# Swaps in an antibody Fv against a CYTH domain protein

The binder covered a stretch of β-sheet on a CYTH domain-containing protein from Hyphomicrobiales, along with neighbouring helices, loops and part of the N-terminal tail. This surface offered a hydrophobic patch beside several acidic side chains. All structures and outcomes here were computed, and none was tested by experiment.

Target sequence: MVRSLTGRHGPVLTGGSQRRERSAQVKEIERKFLVISGDWRAEATAGTLILQAYLAASDGNSARVRILGDGTATLAIKTGIGMVRDEFEYPVPVADARRMMDARIGHVIDKTRHLVAHAGFVWEVDVYHDGLEGLVVAEVEMASESDCPDLPEWVGREVTGEARYSNTQLALTGKPAA

Starting Fv: VH: QVQLQESGPGLVKPSETLSLTCTVSGFSISEYYLHWVRQAPGKGLEWLGVILTTTRTYYNTPFTSRLTISVDTSKNQFSLKLSSVTAADTAVYYCARNMSGPPNHWGQGTLVTVSS VL: EIVLTQSPDFQSVTPKEKVTITCRASQSVIIALHWYQQKPDQSPKLLIKHAFLRLSGIPSRFSGSGSGTDFTLTINSLEAEDAATYYCQQSHSDVLTFGQGTKLEIK

Binder residues are marked VH or VL, and numbering runs sequentially along each chain. At the start, CDR-L2 lay against target Leu49, Leu51, Ile67 and Met101, while VL Lys49 and VH Arg97 paired with acidic target residues. Each mutant was compared with its parent, the best design up to that point.

## 1. VH G101F

VH Gly101, in CDR-H3, had no steady contact with the target. With G101F, the binder was predicted to hold the target about as firmly, so the parent stayed. The new ring rested on target Leu5 and Thr6, and VH Trp47 and Tyr58 also reached Leu5. However, VH Arg56 came close to target Arg3, and repulsion may have offset the added packing.

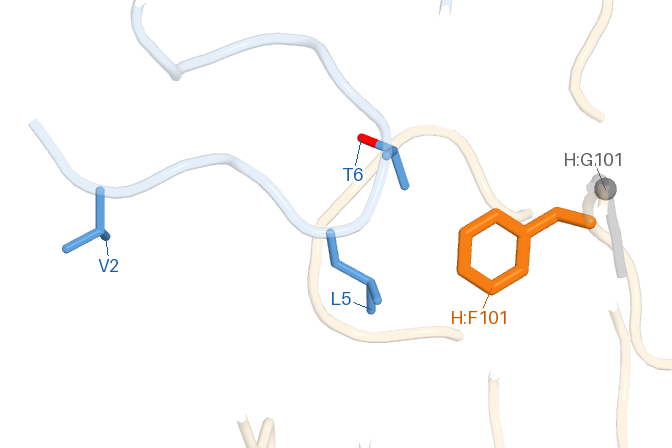
VH G101F near target Val2, Leu5 and Thr6, with the old side chain gray, the new one orange and target residues blue. Dashes in these pictures mark polar contacts in a single prediction; the discussion ignores those that don't recur across predictions.

## 2. VL H92N and D94K

In CDR-L3, VL His92 only grazed target Arg8, and VL Asp94 had no lasting contact. When H92N and D94K were tried, modelled binding held steady, and neither was kept. The binder shifted, but neither new side chain engaged the target, which may explain why even a charge reversal mattered little.

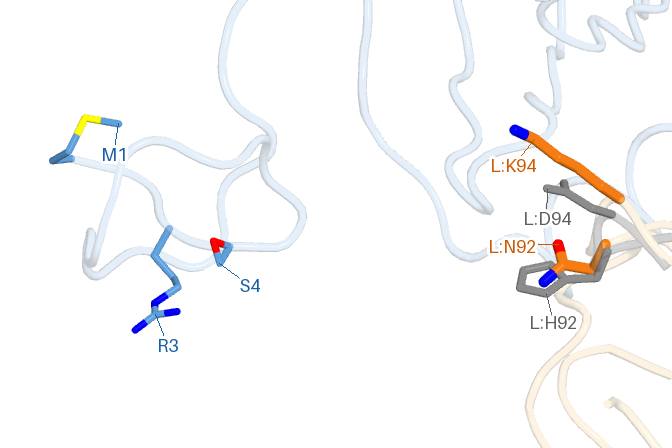
VL H92N and D94K with target Met1, Arg3 and Ser4.

## 3. VH Y58F and VL I31W

VH Tyr58, in CDR-H2, made no stable contact, while VL Ile31, in CDR-L1, brushed target Leu49, Leu51, Ile67 and Leu68. The predicted interface for this pair was far worse than the parent's, and the mutant was dropped. It could not be placed reliably on the target. Tryptophan may have been too bulky for the patch, although the loss of the VH Tyr58 hydroxyl was not tested separately.

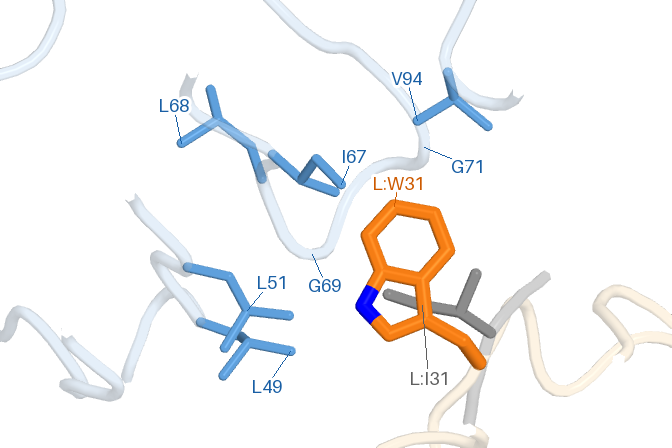
VL I31W among target Leu49, Leu51, Ile67, Leu68 and Val94.

## 4. VL I31M

This swap changed only VL Ile31, with its light touch on the hydrophobic patch. I31M was flagged as probably tighter than the parent in the prediction, and the mutant became the new parent. Methionine settled against target Leu49 and Ile67. Being longer and more flexible than β-branched isoleucine, it probably reached nonpolar surface that the old side chain had only skimmed.

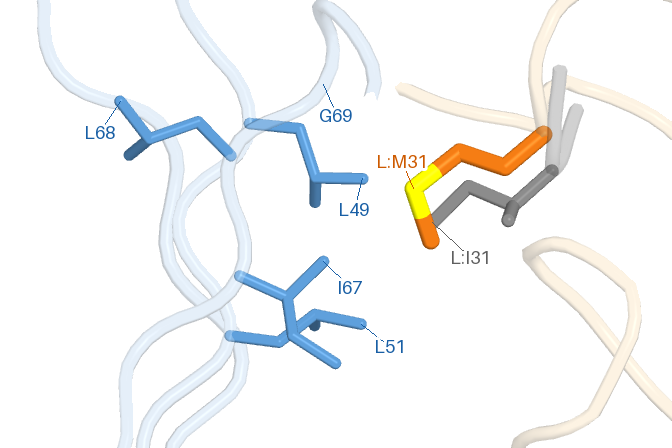
VL I31M beside target Leu49, Leu51, Ile67, Leu68 and Gly69.

## 5. VH R97D and VL A51N

VH Arg97, in CDR-H3, formed a salt bridge with target Glu133, and VL Ala51, in CDR-L2, just reached target Arg98. In this mutant, predicted recognition of the target roughly equalled that of the parent, which was retained. VH Asp97 lost the bridge, and VL Asn51 remained marginal. The binder shifted, bringing VH Leu52 and the VH Met99 backbone to target Arg41 in place of VH Thr53. Either these contacts compensated or the bridge had perhaps contributed little.

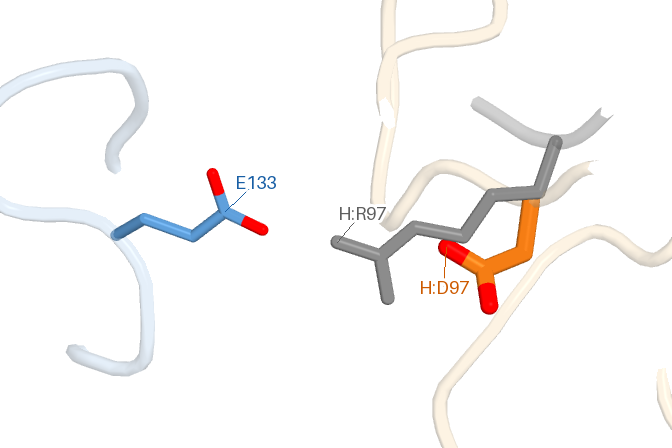
VH R97D with target Glu133.

## 6. VL M31L and F52I

VL Met31 lay against target Leu49 and Ile67, while VL Phe52, in CDR-L2, spanned target Leu51, Ile67, Arg98 and Met101. With M31L and F52I, the binder's computed hold loosened sharply, and both were discarded. No dependable binding arrangement emerged. Both replacements were hydrophobic, which suggests that shape and reach mattered too, though neither swap could be blamed alone.

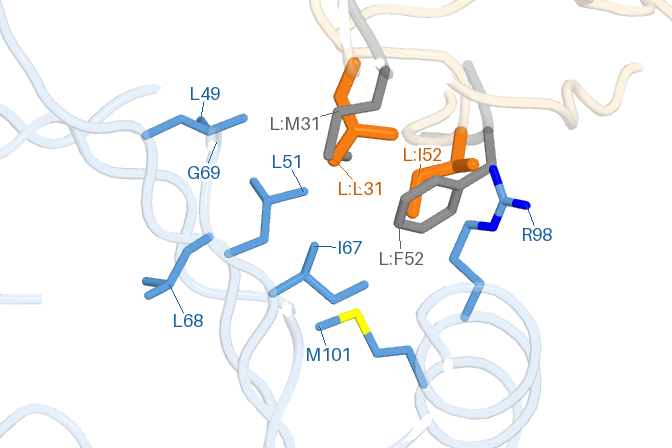
VL M31L and F52I with target Leu49, Leu51, Ile67, Arg98 and Met101.

## 7. VH M99S and G101F

In CDR-H3, VH Met99 leaned on target Val127, and VH Gly101 had no steady partner. With M99S and G101F, the binder was predicted to hold the target more firmly, and both swaps joined VL I31M in the new parent.

VH Ser99 hydrogen-bonded to target His129 and Glu133, and VH Phe101 covered target Leu5 and Thr6. As the binder shifted, VH Tyr33, Trp47 and Val50 gathered around that leucine, while VH Arg97 lost its salt bridge and VH Ser100 left target Thr112. G101F alone had been neutral in the starting design, so the gain may have come from the serine or from the swaps acting together.

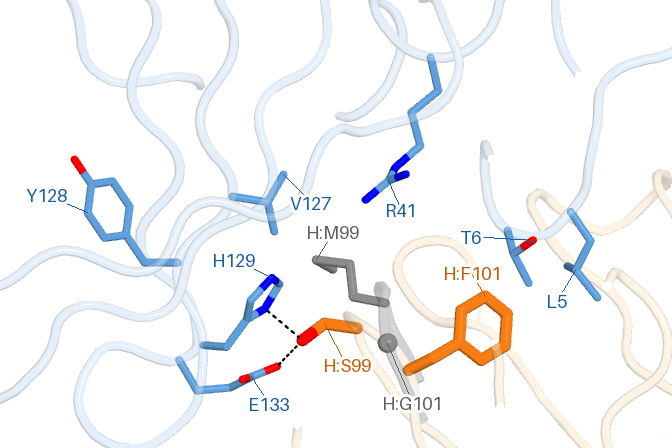
VH M99S and G101F with target Leu5, Thr6, Val127, His129 and Glu133.

## 8. VH T53V and VL V95P

VH Thr53, in CDR-H2, rested on target Arg41, whereas VL Val95, in CDR-L3, had no consistent contact. Trying T53V and V95P left modelled binding about level, and the parent stood. Neither new residue engaged the target. VH Arg97 regained target Glu133 as VH Ser99 lost it, possibly an even trade, and VH Phe101 slipped off target Thr6.

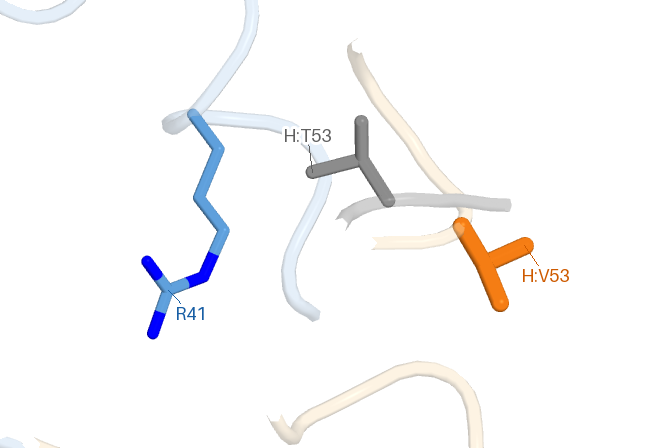
VH T53V next to target Arg41.

## 9. VH E31D and T53V

VH Glu31, in CDR-H1, skimmed target Ser37, Gly38 and Arg41, and VH Thr53 lay on the same arginine. The computed interface for E31D with T53V was about equal to the parent's, so neither was carried forward. The shorter VH Asp31 grazed only target Arg41, and VH Val53 made no lasting contact. The VH Arg97 bridge returned while some packing on the target's tail was lost. The area around target Arg41 seemed tolerant of conservative changes.

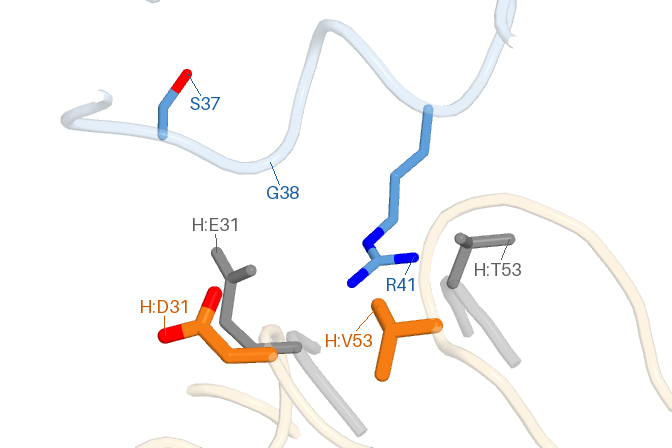
VH E31D and T53V with target Ser37, Gly38 and Arg41.

## 10. VH S99E

VH Ser99 made hydrogen bonds to target His129 and Glu133. The prediction marked S99E as probably looser than the parent, and serine stayed. The glutamate pressed against target Val127 and Glu133, bringing two negative charges together. That repulsion and the missing serine bonds plausibly explained the decline. Contacts also changed elsewhere: VH Arg97 recovered its bridge, and VL Lys49 lost the one to target Asp130.

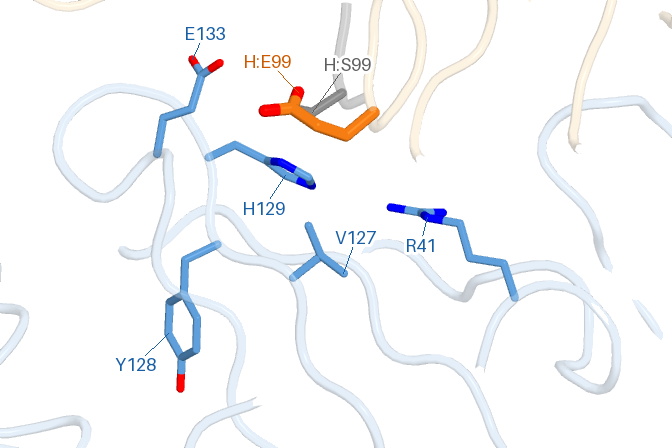
VH S99E with target Arg41, Val127, Tyr128, His129 and Glu133.

## 11. VL K49A and F52K

The framework residue VL Lys49 formed salt bridges with target Asp110 and Asp130, and VL Phe52 sat on the hydrophobic patch. In this mutant, predicted recognition was far poorer than in the parent, and it was set aside. Its position on the target was too uncertain to read contacts from. Removing a charge partner and putting a charge on nonpolar surface could each have been costly, but their effects were not separated.

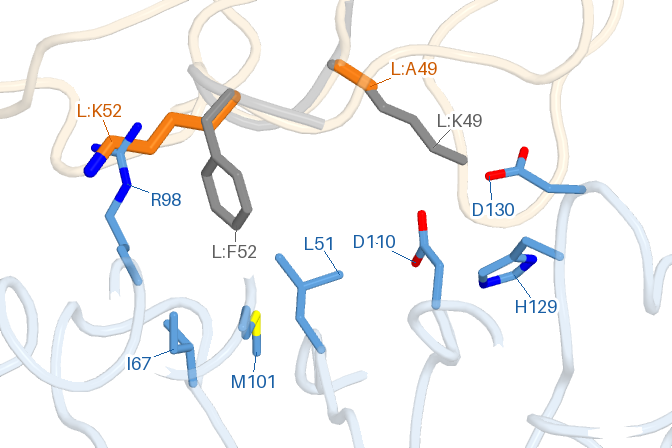
VL K49A and F52K, laid onto the parent's pose, with target Leu51, Ile67, Met101, Asp110 and Asp130.

## 12. VH L52I and VL F52M

VH Leu52, in CDR-H2, lightly touched target Arg41, while VL Phe52 contacted target Leu51, Ile67, Arg98 and Met101. With both swaps, the modelled hold on the target loosened, so the parent remained. VH Ile52 kept its faint contact, but VL Met52 retained only target Arg98. Losing the broad aromatic face was the likelier cause, although the paired swaps left this unproven.

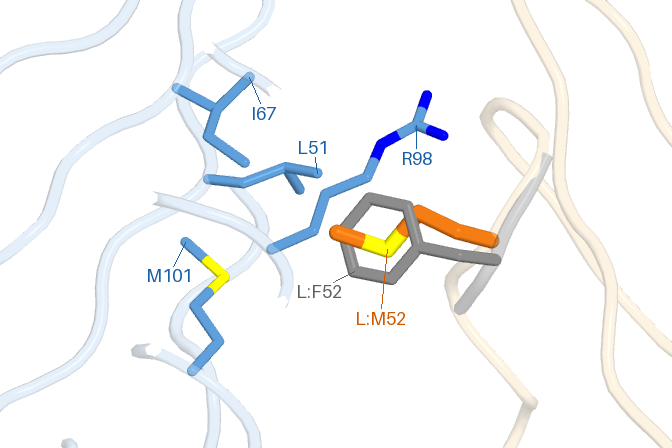
VL F52M with target Leu51, Ile67, Arg98 and Met101.

## 13. VH T53V

Here VH Thr53, which lay against target Arg41, was changed alone, trading a hydroxyl for a methyl group. With T53V, the binder was expected to hold the target about as firmly, and threonine stayed. Valine again had no steady contact. VH Arg97 replaced VH Ser99 at target Glu133, and some packing on target Leu5 and Thr6 disappeared. The threonine's contact therefore appeared dispensable.

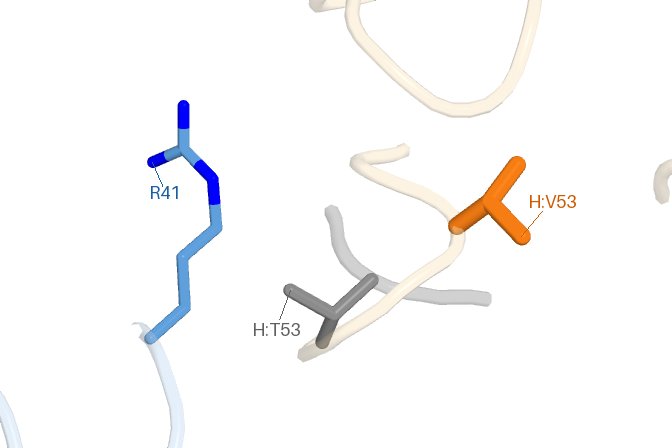
VH T53V and target Arg41.

## 14. VL M31Y

In this parent, VL Met31 rested on target Ile67. When M31Y was tried, predicted binding dropped steeply, and methionine was kept. Tyrosine met target Val94 instead, and VH Tyr33, Trp47 and Val50 all lost target Leu5, although the VH Arg97 bridge returned. The rigid ring probably did not fit methionine's place and disturbed packing across the interface.

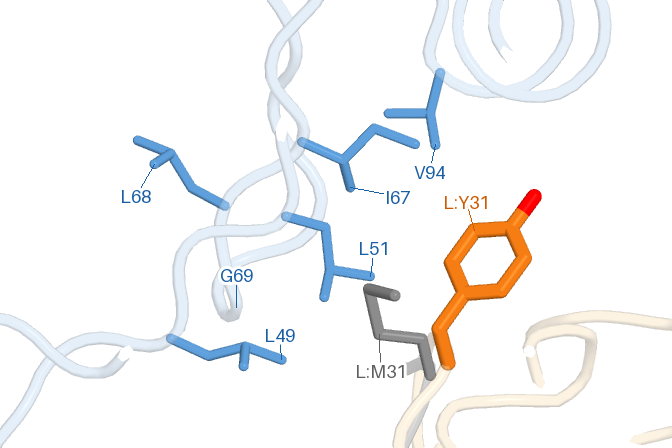
VL M31Y with target Leu49, Leu51, Ile67 and Val94.

## The final design and what the target wants

The best design was mutant 7, carrying VL I31M, VH M99S and VH G101F. It was predicted to bind far better than the start, with moderate confidence in the modelled interface.

Final Fv: VH: QVQLQESGPGLVKPSETLSLTCTVSGFSISEYYLHWVRQAPGKGLEWLGVILTTTRTYYNTPFTSRLTISVDTSKNQFSLKLSSVTAADTAVYYCARNSSFPPNHWGQGTLVTVSS VL: EIVLTQSPDFQSVTPKEKVTITCRASQSVIMALHWYQQKPDQSPKLLIKHAFLRLSGIPSRFSGSGSGTDFTLTINSLEAEDAATYYCQQSHSDVLTFGQGTKLEIK

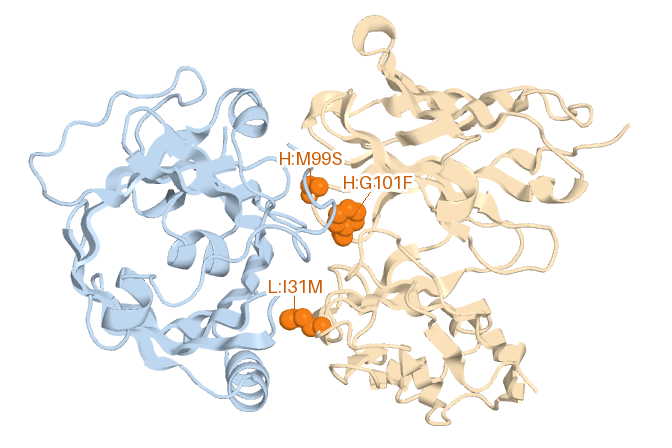
The whole final complex, with the target pale blue, the binder pale orange and side chains that differ from the start as orange spheres.

On the target's hydrophobic patch, the predictions favored a flexible methionine at VL 31 and phenylalanine at VL 52, with a positive VL Lys49 facing target Asp110 and Asp130 nearby. The evidence for VL 49 and 52 came only from paired swaps. In CDR-H3, they favored a combination: a small, neutral hydrogen-bonding residue at VH 99 beside target His129 and Glu133, and an aromatic ring at VH 101 helping to enclose target Leu5.

The predictions argued against large aromatics at VL 31, a negative charge at VH 99 and replacing VL Phe52. The swaps tried at VH 31, 53 and 97 and at VL 51, 92, 94 and 95 made little computed difference in the parents where they were tested.